Mutating a minibinder against a DUF4269 domain-containing protein

The target is a DUF4269 domain-containing protein from Bacillota.

Target sequence: MTYIWENVSCLINGNDKQKRAYNTLKKIKVFDILRKFNPILVGTIPINIDIENSDLDIICEVHDFGEFRVILSNHFKEMKDFKINFDEKEGNKNLVANFVYDEFIIEIFGQPLPTEKQNGYRHMIIEERLLKLGGEGFRREIMKLKKEGIKTEPAFTRCLNIEGNPYIKLLGLENFSDEKLLEMIHCSTKE

Starting binder sequence: MKLSKEERKELRRLLYKRLMGGSSAMSYEELDEAVEELVDEFIATDEELTEESVKKLVEKQIQ

All structures and binding effects described here were computed, and none was measured experimentally.

The first variant was Lys9Pro + Leu19Val + Val58Thr. In the starting binder, Leu19 packed against the target's Ile168, which Val58 grazed, and Lys9 brushed Glu90. Predicted affinity fell, so the start remained the reference. Both Ile168 contacts survived, but binder Arg13 stopped packing on Glu90. Proline may have disturbed the first helix.

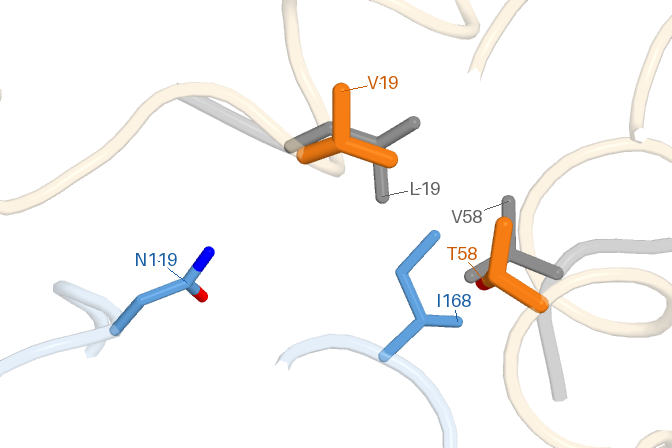
Leu19Val and Val58Thr near Asn119 and Ile168, with old side chains gray, new ones orange and target residues blue. Each close-up shows one of several predicted models, with close polar atoms joined by dashes; some don't hold up in repeat predictions, and the text doesn't count them.

Met26Val + Tyr28Lys replaced a loop methionine lying against the target's Tyr167 and a second-helix tyrosine that hydrogen-bonded to Asp87 and packed on Lys89. This ranked far worse. No reliable bound structure emerged, so contacts could not explain why.

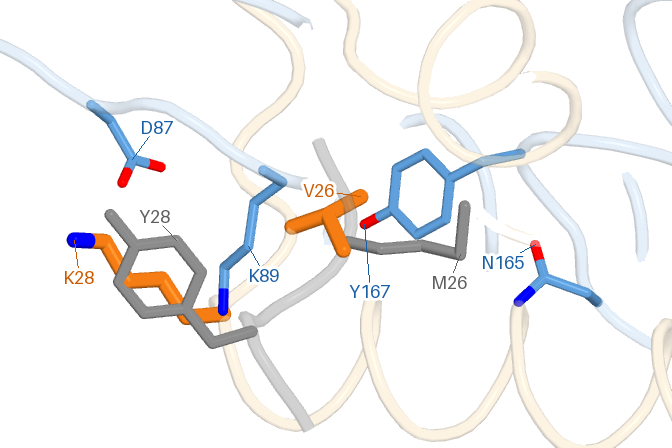
Tyr28Lys and Met26Val with target Asp87, Lys89, Asn165 and Tyr167.

Ser23Pro + Tyr28Lys paired the same tyrosine mutation with replacement of a loop serine that hydrogen-bonded to the target's Glu107. Predicted binding was stronger, and this became the reference. Pro23 packed against target Asp57, Glu107 and Phe109, while Lys28 formed a salt bridge with Asp87. Proline may stiffen the loop, and lysine complements the acid. Since Lys28 was acceptable here, suspicion for the previous result shifted to Met26Val.

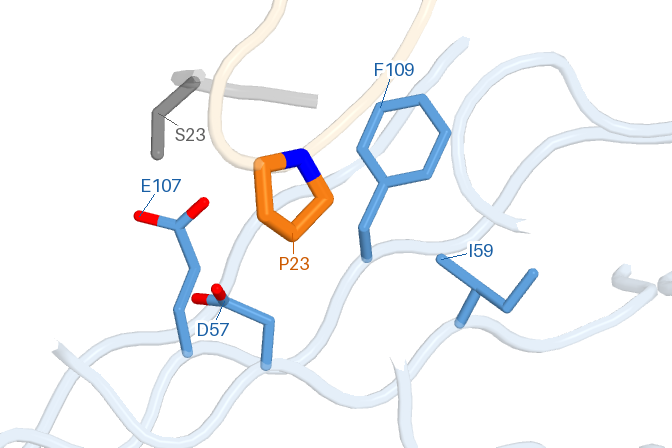
Ser23Pro beside target Asp57, Ile59, Glu107 and Phe109.

In Lys9Glu + Arg13Glu + Met20Leu, the two basic residues had sat by the target's Glu90, and Met20 had reached from the loop to Lys89, Asn92 and Asn94. The variant ranked worse. Leu20 kept only Asn94 among those partners, and both new glutamates lay near Glu90. Shorter reach and charge repulsion were both plausible causes.

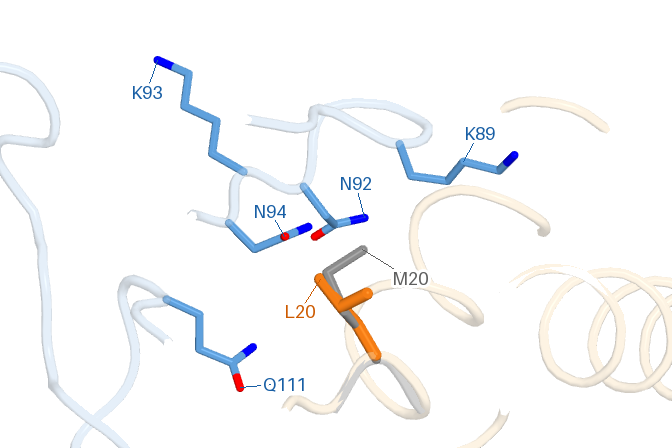
Met20Leu with target Lys89, Asn92, Lys93, Asn94 and Gln111.

Next came Lys9Tyr + Gly21Phe + Asp32Gln. Lys9 had grazed the target's Glu90, loop residue Gly21 had skimmed Phe109 and Gln111, and Asp32 had formed a salt bridge with Lys89. Predicted affinity dropped, even though Tyr9 packed on Glu90 and Phe21 met target Asn119, His123, Tyr167, Ile168 and Leu171. The salt bridge disappeared, as did Met20's packing on Lys89, so the ring may have displaced the loop.

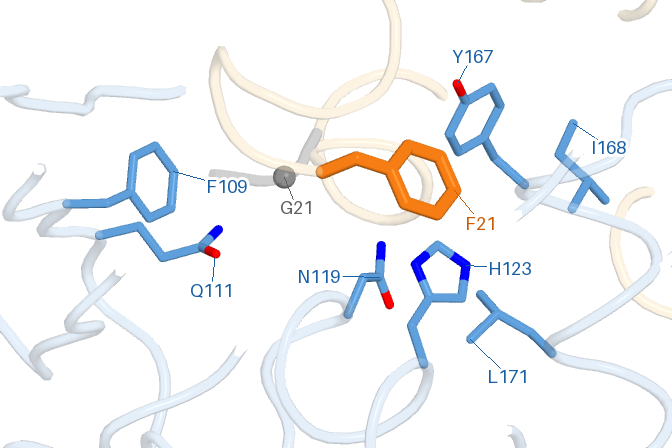
Gly21Phe among target Asn119, His123, Tyr167, Ile168 and Leu171.

Gly22Trp + Ile62Leu changed a loop glycine that brushed the target's Phe109 and a third-helix isoleucine resting on Gly172. Predicted binding was much weaker. Trp22 packed against target Asp57, Ile59 and Phe109, and Leu62 added Ile168 and Lys169. However, binder Met20 lost a backbone hydrogen bond to Asn119 and Pro23 left Glu107, suggesting that the loop accommodated the bulk poorly.

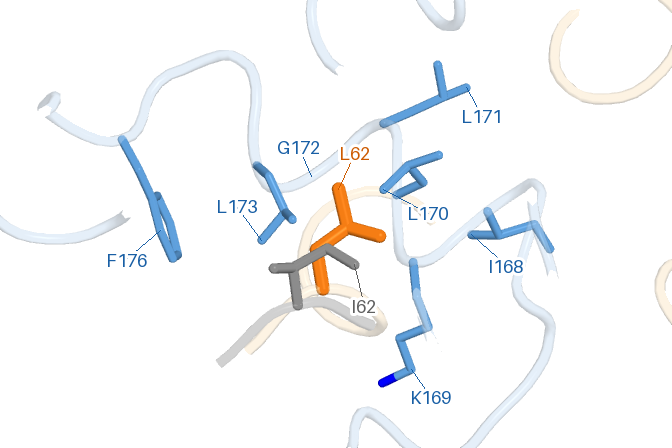
Ile62Leu beside the target stretch from Ile168 to Leu173.

Before Arg13Gln + Arg18Ile + Ala34Val, Arg13 packed on the target's Glu90, the arginines made backbone hydrogen bonds to Asn92 and Asn119 respectively, and Ala34 grazed Asn165. The combination ranked worse. All those contacts persisted, leaving no clear structural explanation, though removing positive charge near Glu90 may have mattered.

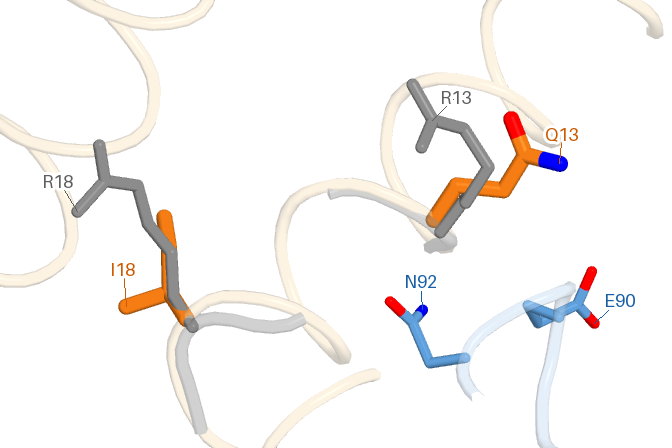
Arg13Gln and Arg18Ile with target Glu90 and Asn92.

Tyr16Lys + Lys17Arg + Pro23Ile altered a tyrosine packed on the target's Lys89 and Glu90, a lysine lightly touching Asn92 and Leu113, and the proline on Asp57, Glu107 and Phe109. Predicted affinity fell sharply, and the binder could not be placed with confidence. Losing either ring might have been responsible.

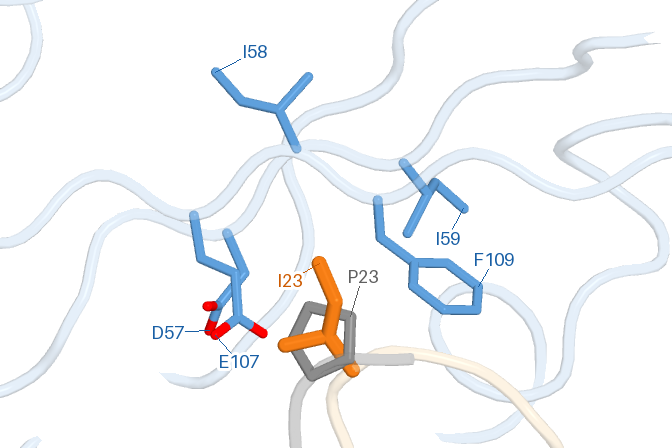
Pro23Ile near target Asp57, Ile59, Glu107 and Phe109.

With Glu7Gln + Ala25Gly + Ile62Arg, the outgoing glutamate had no lasting target contact, the alanine skimmed the target's Lys151 and Tyr167, and the isoleucine sat on Gly172. Predicted affinity rose, and all three mutations entered the reference. Only position 62 gained partners, with arginine lying along target Ile168, Leu171 and Gly172. Its long aliphatic stem plausibly suited that patch despite the nearby positive Arg122, although its contribution was not isolated.

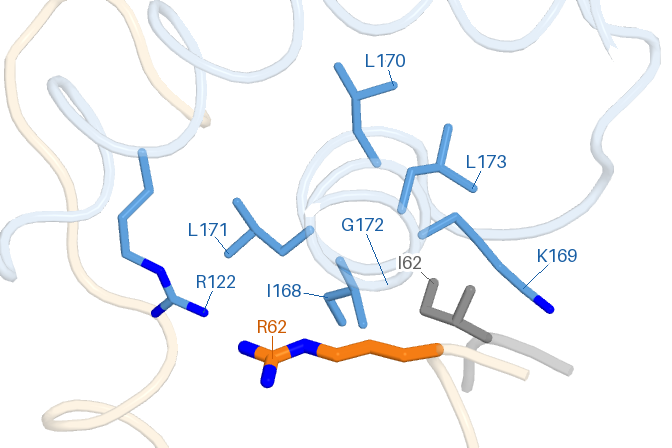
Ile62Arg with target Arg122, Ile168, Leu171 and Gly172.

Arg12Tyr + Glu30Thr + Asp32His replaced an arginine packed on the target's Glu90 and two second-helix acids paired with Lys151 and Lys89, respectively. It ranked much worse. Tyr12 still touched Glu90, but both salt bridges vanished and binder Arg62 left Ile168 and Leu171. The combined loss of complementary charges probably hurt.

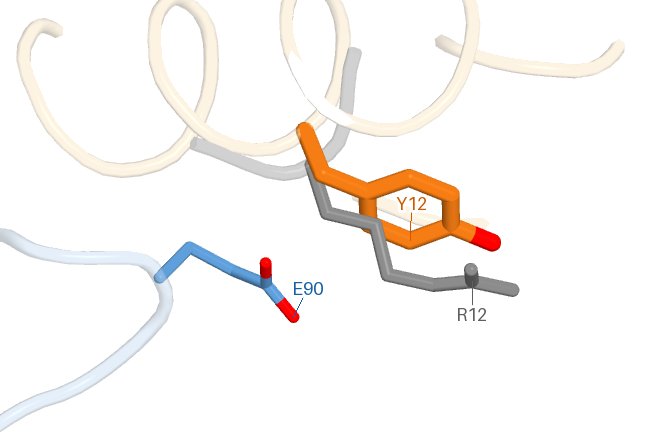
Arg12Tyr beside target Glu90.

Met26Leu + Gln61Glu involved the methionine on the target's Tyr167 and a third-helix glutamine with a backbone hydrogen bond to Lys169. Predicted binding weakened greatly. Leu26 stayed on Tyr167, but Glu61 traded the hydrogen bond for packing on target Phe176. Binder Met20 also lost its bond to Asn119 and Arg62 left Ile168, suggesting a less snug fit overall.

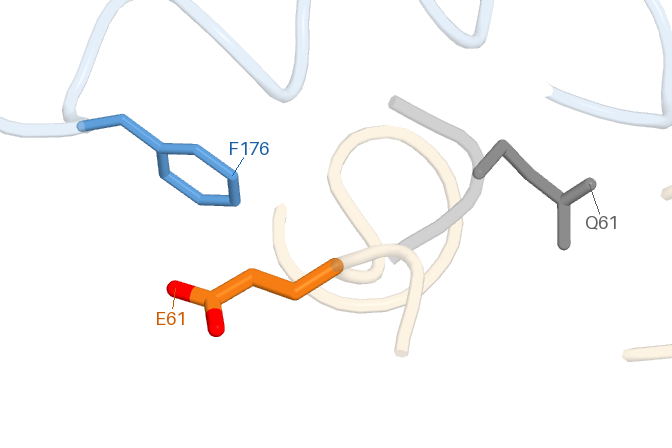
Gln61Glu near target Phe176, with the old binder laid onto the new pose.

For Arg18Tyr + Leu19Tyr + Asp32Glu, the original contacts were a backbone hydrogen bond to the target's Asn119, packing on Ile168 and the Lys89 salt bridge, in that order. The result ranked far worse. The binder shifted, with Tyr18 on target Leu113, Tyr19 hydrogen-bonding to Asn119 and the Tyr167 backbone, and Glu32 scarcely reaching Lys89. Adjacent large rings may not have fitted the original arrangement.

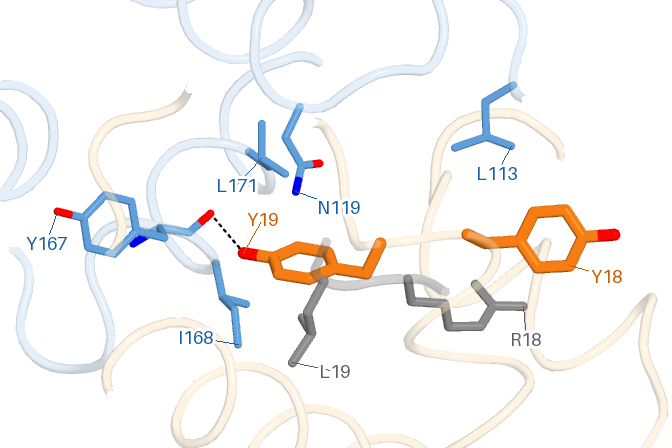
Leu19Tyr and Arg18Tyr with target Leu113, Asn119, Tyr167, Ile168 and Leu171.

Arg18Leu + Asp32Leu + Leu38Glu again changed the partners of the target's Asn119 and Lys89, plus a second-helix leucine grazing Ile168. Predicted affinity was essentially unchanged, and the reference stayed. Leu18 kept the backbone bond, while the salt bridge was lost. That bridge was apparently dispensable here, perhaps offset by new packing of binder Tyr16 on Asn92 and Met20 on Gln111.

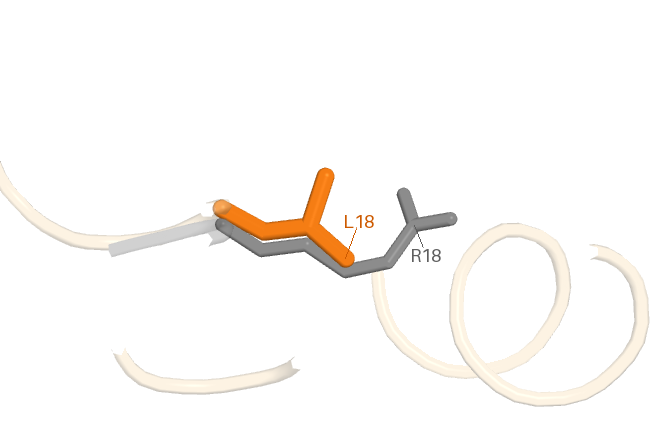
Arg18Leu, with no target residue close enough to draw.

Lys28Arg + Asp32Glu + Gln61Trp lengthened the salt-bridge partners of the target's Asp87 and Lys89 and replaced the glutamine bonded to Lys169. Predicted binding was weaker. Both bridges held, but Arg28 came close to the positive Lys89, and Trp61 packed on target Ile168 without the Lys169 bond. Either could have contributed.

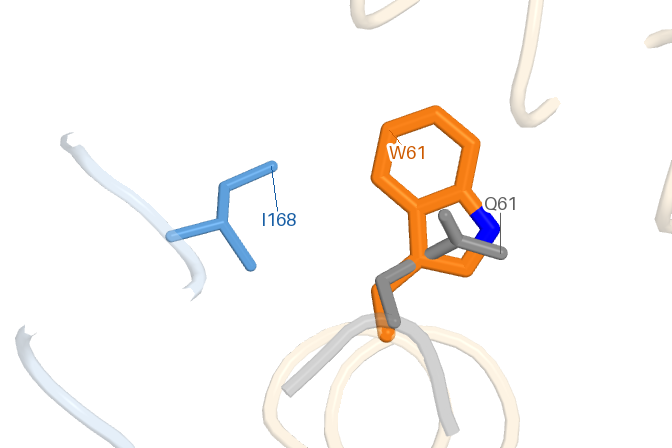
Gln61Trp beside target Ile168.

In Arg18His + Ala44Lys + Leu57Phe, only the arginine had a steady target contact, its backbone bond to Asn119. This ranked better and became the reference. His18 preserved the bond, Lys44 and Phe57 made no lasting target contacts, and binder Arg62 left Gly172. The contacts did not explain the gain, which might reflect changes within the binder itself.

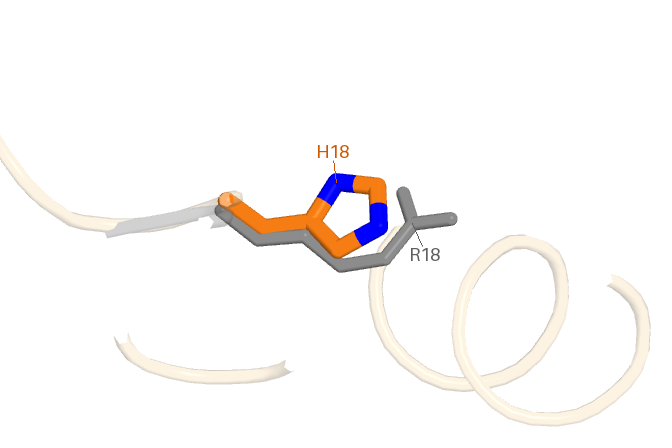
Arg18His, with no target residue within drawing range.

Glu30Lys + Asp32Glu + Arg62Ile changed the acids paired with the target's Lys151 and Lys89, and the arginine on Ile168 and Leu171. There was a large fall in predicted affinity. Both salt bridges disappeared, along with binder Gly25's backbone bond to Lys151, and Ile62 covered Leu171 and Gly172 but not Ile168. Repulsion between the new lysine and Lys151 was a plausible contributor.

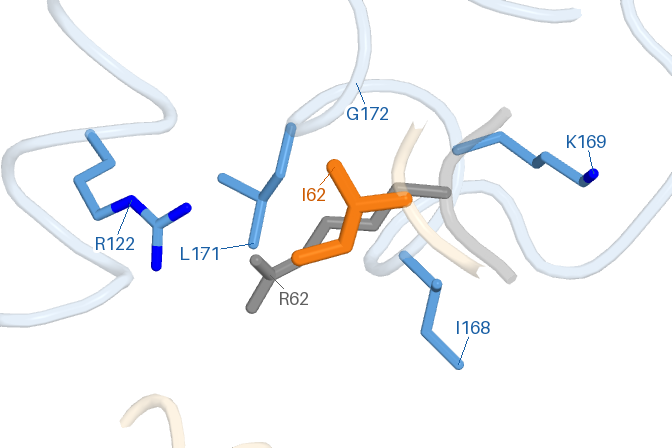
Arg62Ile with target Arg122, Ile168, Lys169, Leu171 and Gly172.

Leu19Asn + Met20Gln + Pro23Lys replaced the leucine on the target's Ile168, the methionine on Lys89, Asn92 and Asn94, and the proline then on Val96, Glu107 and Phe109. Predicted binding was far weaker. Asn19 and Gln20 made only glancing contacts and lost their backbone bonds to Asn119. Lys23 gained a salt bridge with Glu107, which apparently could not make up for the lost nonpolar packing.

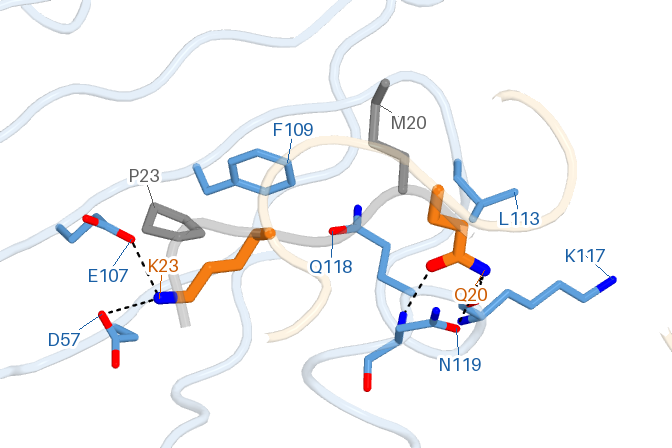
Met20Gln and Pro23Lys with target Asp57, Glu107, Phe109, Leu113 and Asn119.

The best design overall carried Glu7Gln + Arg18His + Ser23Pro + Ala25Gly + Tyr28Lys + Ala44Lys + Leu57Phe + Ile62Arg. It ranked far better than the start, with a confidently predicted interface.

Final binder sequence: MKLSKEQRKELRRLLYKHLMGGPSGMSKEELDEAVEELVDEFIKTDEELTEESVKKFVEKQRQ

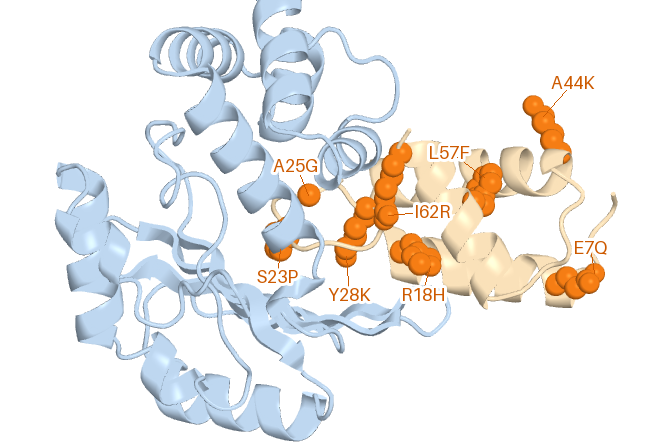
The final complex, with the target pale blue, the binder pale orange and mutated side chains as orange spheres.

For this target, the predictions favored a nonpolar center in the binder: Leu19 on the target's Ile168, Met20 reaching Lys89, Asn92 and Asn94, Pro23 on Val96, Glu107 and Phe109, and Met26 on Tyr167. Binder Arg12, Arg13 and Tyr16 covered the target's Glu90, and the long Arg62 lay over Ile168 and Leu171. Around these, they favored opposite charges, with binder Lys28 facing Asp87, Glu30 facing Lys151 and, less critically, Asp32 facing Lys89. Position 18 held the target's Asn119 through a backbone bond and accepted several side chains.

Because mutations came in groups, these preferences remain inferences. The predictions argued against large rings at binder positions 19, 21 and 22, polar replacements at 19 and 20, swapping out Met26, and charge reversals facing the target's Glu90 or Lys151. Added contacts tended not to help when existing loop packing or backbone hydrogen bonds were lost in exchange.